Fitting a nanobody to an anti-sigma factor antagonist

A protein surface that mixes oily side chains with charged ones poses an awkward problem. A binder gains by covering the hydrocarbon, but it pays for any charge or backbone group that it cuts off from water and leaves without a partner. The site here, on an anti-sigma factor antagonist from Paracoccus, was such a surface, with valine, leucine and methionine lying among lysines and arginines.

Target sequence: MFRITRPAAGRSCEIRLRTGRLTATNATAFRDQVYDLIDQGEDRLVVDLAAVDFIDSTAISALVGVLKRLGMRGEIVLCGLSGSVAGMFRITRMDKVFPVFADCAAASAALRGRS

Starting nanobody: EVQLVESGGGVVQPGGSLRLSCAASGFTLEDITVYWYRQAAGIERELIARIIAFFFIDYVDSVKGRFTISRDNSENTMYLQMNSLRAEDTGLYYCAASKSVLGSRSSPDYWGQGTLVTVSS

All structures were computer models, and all binding effects were predicted from them rather than measured. Residues are numbered sequentially along each chain, not by an antibody scheme. Each mutant was made from the parent, meaning the best design so far, and compared with it.

The first mutant was D31Y+V101Y. In CDR1, D31 formed a salt bridge with target R93 and touched K96, while V101 in CDR3 rested against target K96 and P99. Swapping in the tyrosines was predicted to leave a far weaker binder. No reliable pose emerged, so the loss of the bridge and the added bulk were only possible causes.

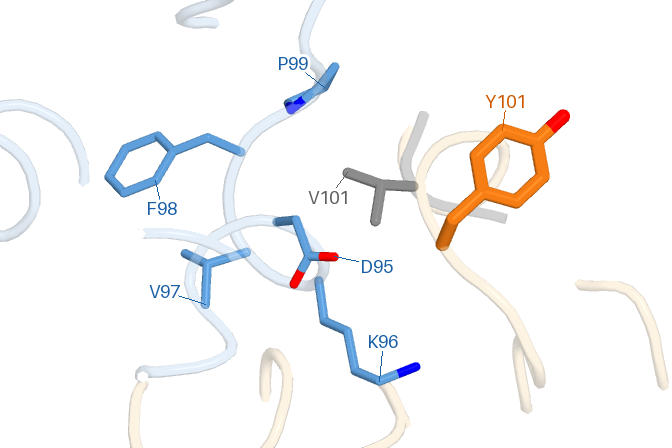
V101Y beside target K96 and P99, with the old side chain gray, the new one orange and target residues blue. Only one of the repeated predictions is pictured each time, with dashes for its possible hydrogen bonds; the text goes by what most predictions agree on, which may be fewer bonds.

Y59G removed a CDR2 ring that only grazed target M72. Predicted affinity was lower than the parent's. Glycine still grazed M72, and binder V60 now lay against it, so the contacts did not explain the loss.

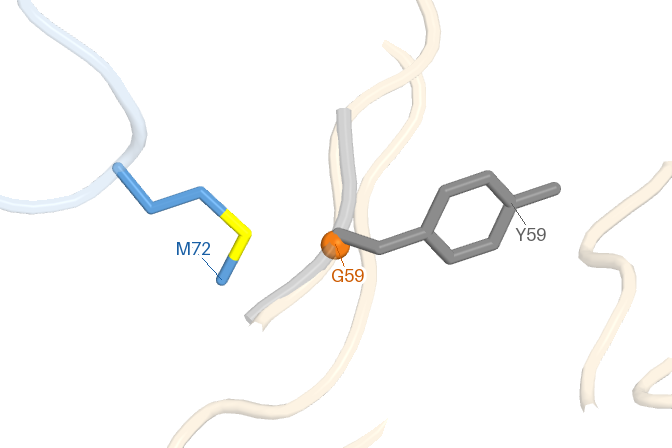
Y59G with target M72.

D31G+V101K again replaced the partner of target R93 and the valine on target K96 and P99. In the model, the pair produced a large loss in binding, with no dependable pose. Removing an acid and adding a base near positive target residues may have been unfavorable, though neither replacement was tested alone.

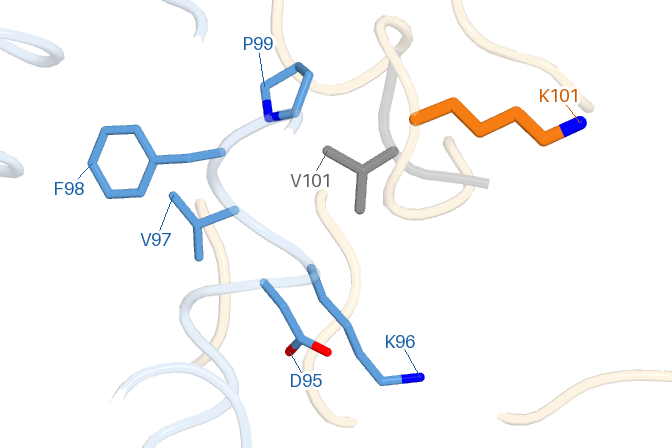
V101K with target residues D95 through P99.

Y59I put a branched side chain in place of the tyrosine at the edge of target M72. The change impaired computed binding. Isoleucine made the same marginal contact, and binder D58 gained one with target G71. Since glycine had also lost, the tyrosine may have supported the nanobody's own structure.

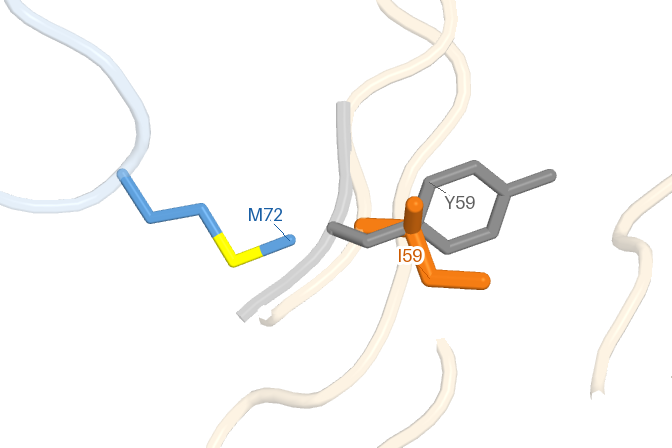
Y59I with target M72.

In R50W+S104Y, the CDR2 arginine had hydrogen bonded to the backbone of target G71 and leaned on M72, while the CDR3 serine brushed target M72 and R73. The pair was expected to weaken binding greatly. The complex could not be placed with confidence. Losing the hydrogen bond or crowding in two rings could each have contributed.

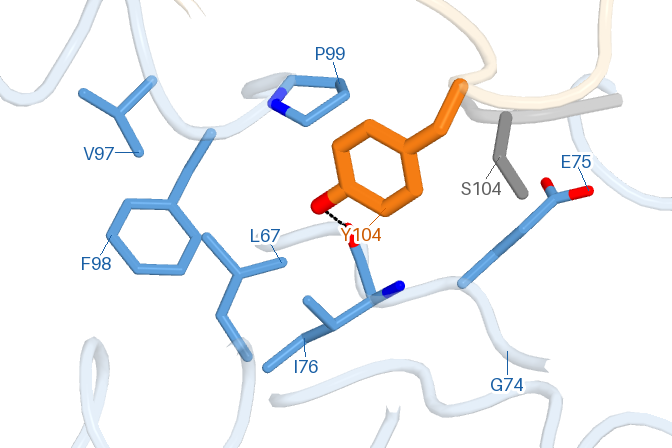
S104Y with target L67, E75, V97 and P99.

R105L replaced a CDR3 arginine that sat near another positive charge, target R44. The prediction made it an upgrade to binding, and this mutant became the parent. Leucine settled against target V77, P99 and F101, and binder D58 touched target G71. This single replacement probably both relieved repulsion and covered a hydrophobic patch.

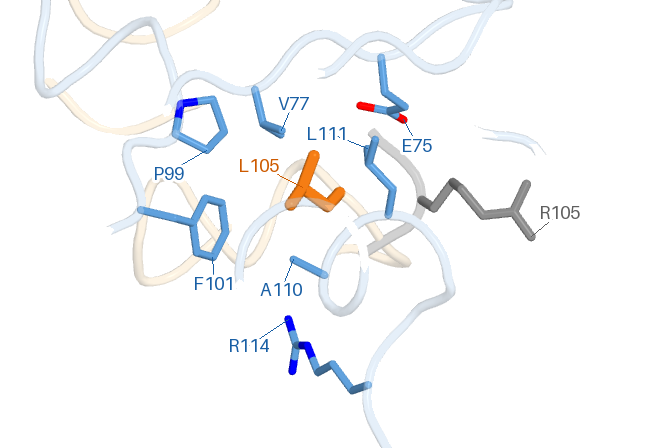
R105L with target V77, P99, F101 and their neighbors.

F55I+S100P changed a CDR2 ring lying on target V64, M94 and V97, and a CDR3 serine with no lasting contact. Swapping them in gave a stronger predicted binder, and both were kept. I55 retained only target V97, and binder P100 met target K96.

Other contacts shifted too. Binder V101 left the target, and F54 gained target V97 as I52 lost it. Binder L102 now lay on target V100, and binder G103 formed a backbone-to-backbone hydrogen bond with that same valine. Proline restricts the backbone and may have set CDR3 in a suitable shape, but its effect could not be separated from the isoleucine's.

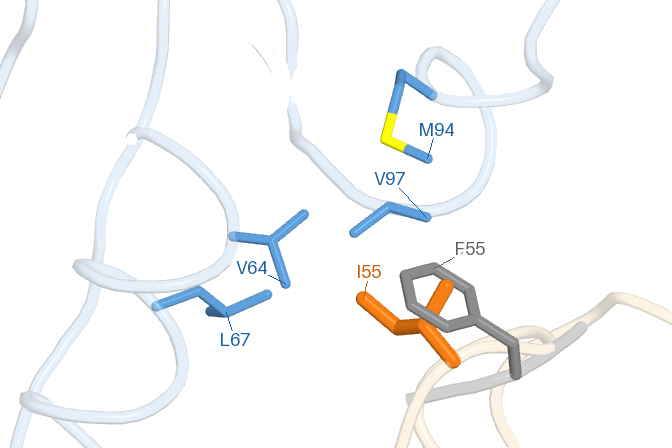
F55I with target V64, L67, M94 and V97.

F56M+S104K replaced a CDR2 ring on target L67 and K68, and a serine now skimming target P99, V100 and F101. Predicted affinity was higher, and both replacements passed into the parent. Methionine kept the ring's partners, while lysine hardly reached target P99 and F101. Binder D31 gained contact with target K96, and D58 lost a hydrogen bond to the backbone of target M72. These changes offered no clear explanation for the gain.

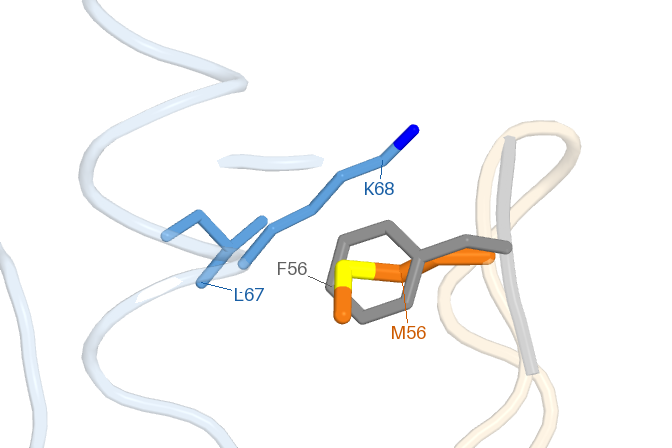
F56M with target L67 and K68.

L102I+G103P altered the two CDR3 residues holding target V100, one by its side chain and one by its backbone. Together they produced a large loss in modelled binding. I102 had no stable contact, and P103 lay on target F101 without the hydrogen bond. Binder L105 lost target F101 and A110, and I55 lost a contact with target V64 that it had regained in the parent. Proline, rigid and lacking an amide hydrogen, plausibly disrupted the backbone pairing.

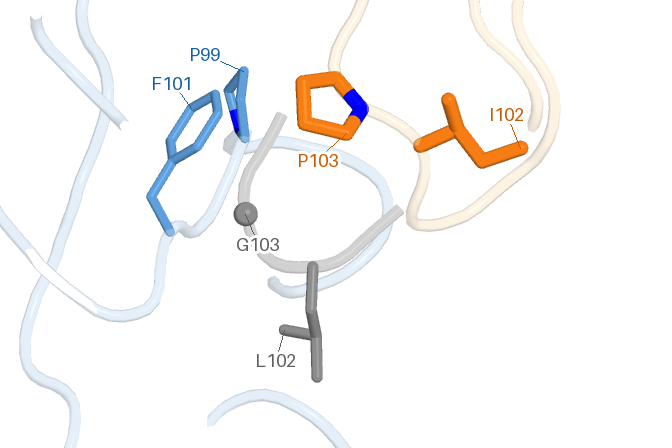
L102I+G103P near target P99 and F101, with the old binder laid onto the new pose.

V101S changed a binder valine that no longer held a steady contact. It left predicted binding about the same, and the parent was retained. Serine found no partner either, suggesting that this position now contributed little directly.

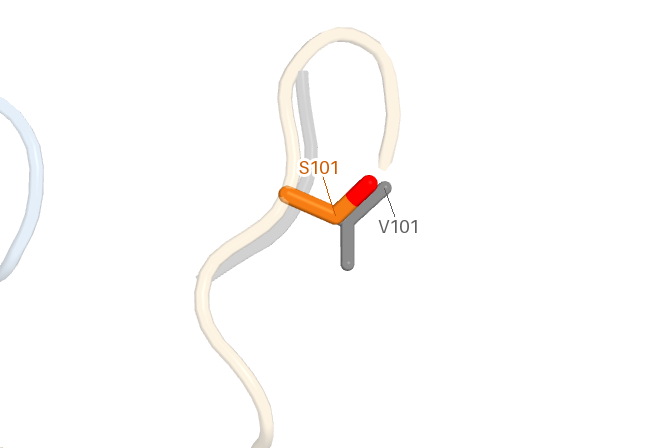
V101S, with no target residue close enough to be drawn.

In K104L+S107E, the old CDR3 lysine had brushed target P99 and F101, and the serine target R114. The pair was expected to weaken binding. Yet L104 reached target L111, and E107 formed a salt bridge with R114. The backbone of binder S106 lost its hydrogen bond to that arginine, so the new contacts may not have repaid what they displaced.

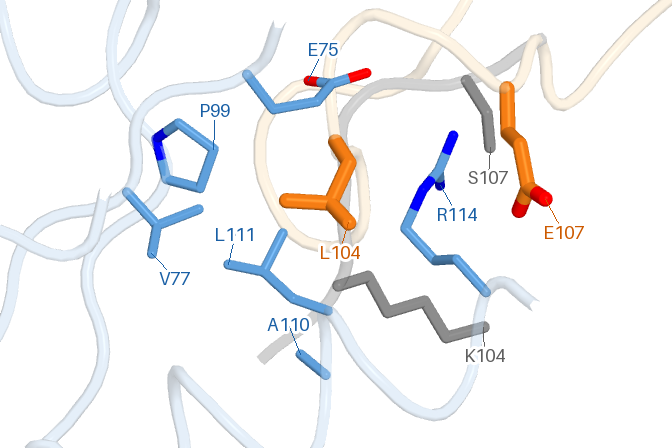
K104L+S107E near target P99, L111 and R114, with the old binder laid onto the new pose.

D31N+I55P replaced the acid bridging to target R93 and the isoleucine on target V64 and V97. It amounted to a severe downgrade in predicted binding. Neutral N31 touched R93 without a salt bridge, and P55 made no steady contact. Binder I52 gained target V97, but A53 lost it and F54 lost target R93. Both the missing charge and a distorted CDR2 were plausible causes.

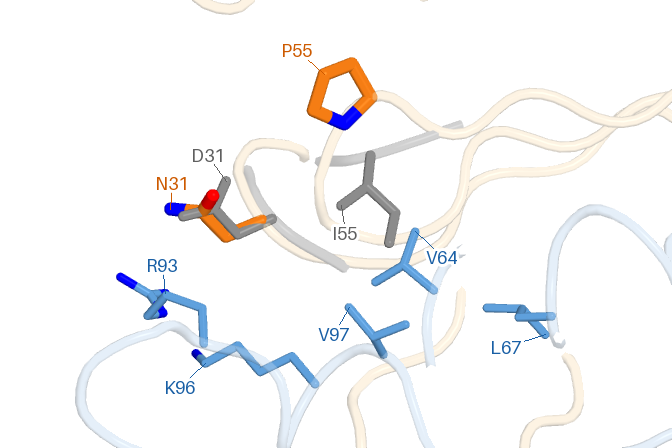
D31N+I55P with target V64, R93, K96 and V97.

K104L+P108A changed the lysine beside target P99 and F101, along with a CDR3 proline that had no consistent partner. The swap left a far weaker binder in the prediction. L104 merely grazed target V100, A108 stayed out of contact, and binder S106 lost its bond to target R114. Both K104L mutants lost that bond, hinting that leucine here shifted the loop.

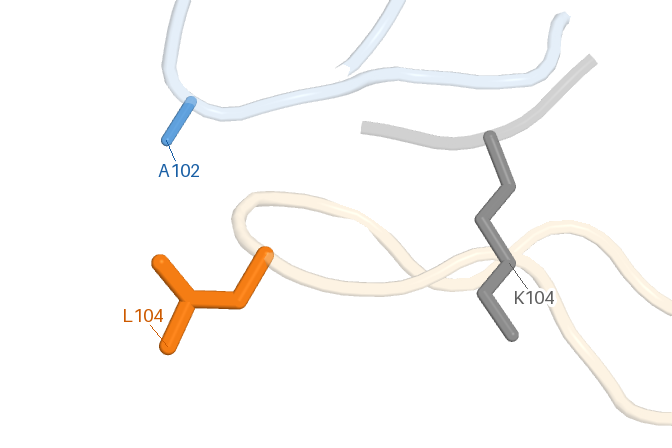
K104L near target A102, with the old binder laid onto the new pose.

G103Y+L105Q replaced the glycine bonded to target V100 and the leucine now nestled among target F101, A110, L111 and R114. Computed affinity was far lower. Tyrosine kept the backbone bond and spread over target V100, F101 and A102, but glutamine made only glancing contacts. Binder D31 and I55 also lost target K96 and V64, respectively. A polar amide probably suited the oily patch poorly, though tyrosine may have shared the blame.

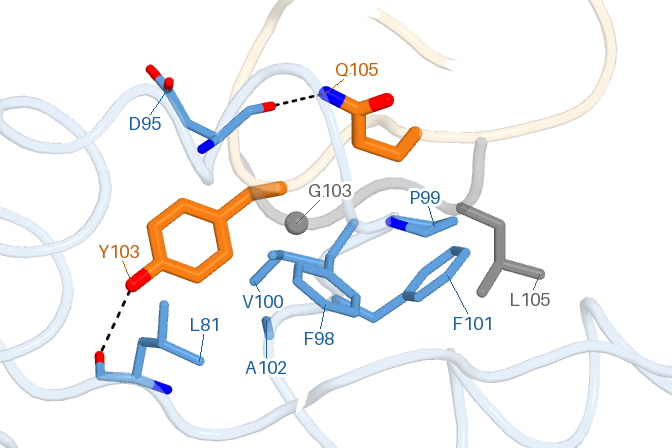
G103Y+L105Q near target P99 through A102, with the old binder laid onto the new pose.

A53H+K104M replaced a CDR2 alanine tucked against target K96 and V97, and the lysine skimming target P99 and F101. The pair produced a large predicted loss in binding. Both new residues kept the old partners, but binder I52 traded target L67 for V97, and F54 lost V97. The larger histidine may have pushed its neighbors out of place.

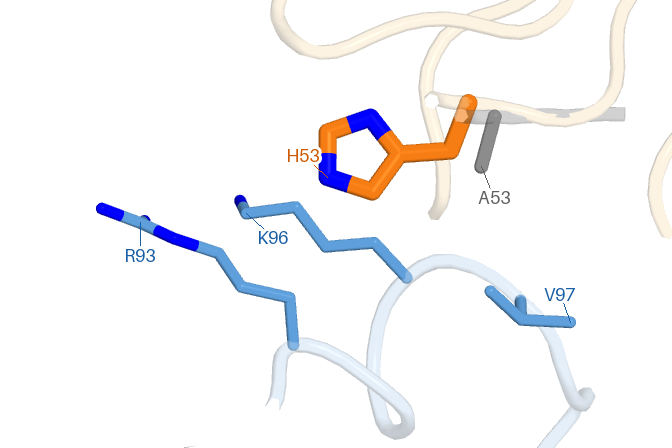
A53H with target R93, K96 and V97.

G103A added a methyl group to the glycine paired with the backbone of target V100. The change sharply impaired modelled binding. Alanine lost the hydrogen bond and only brushed target V100 and F101, while binder S106 and I55 let go of target R114 and V64. Tyrosine had kept the bond here, so a simple lack of room was unlikely. Glycine's backbone freedom may instead have let the loop make all its contacts at once.

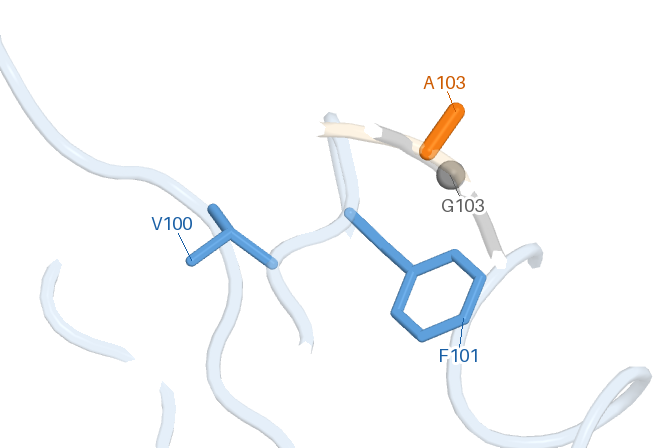
G103A with target V100 and F101.

The best design overall carried F55I+F56M+S100P+S104K+R105L. It was predicted to bind far better than the starting nanobody, with a confidently modelled interface.

Final sequence: EVQLVESGGGVVQPGGSLRLSCAASGFTLEDITVYWYRQAAGIERELIARIIAFIMIDYVDSVKGRFTISRDNSENTMYLQMNSLRAEDTGLYYCAASKPVLGKLSSPDYWGQGTLVTVSS

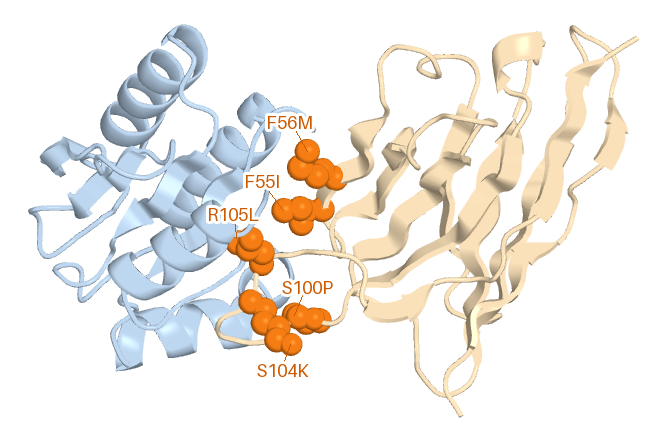
The final complex, with the target pale blue, the binder pale orange and side chains that differ from the start as orange spheres.

The predictions favored a binder with a hydrophobic CDR2: I52, a small A53, F54, I55 and M56 together covered target V64, L67, M94 and V97. Polar contacts flanked this patch, with an acid at binder position 31 facing target R93 and binder R50 bonding to the backbone of target G71, although those two positions were changed only in double mutants. Tyrosine was preferred at binder position 59 despite its slight contact.

In CDR3, the clearest preferences were for glycine at 103, paired with the backbone of target V100, and leucine at 105, on the patch around target F101. Binder P100 and K104 belonged to favorable pairs, L102 covered target V100, and the backbone of S106 held target R114. The predictions argued against a positive or polar residue at binder position 105, against any side chain tried at 103, and against new contacts that came at the cost of existing backbone hydrogen bonds.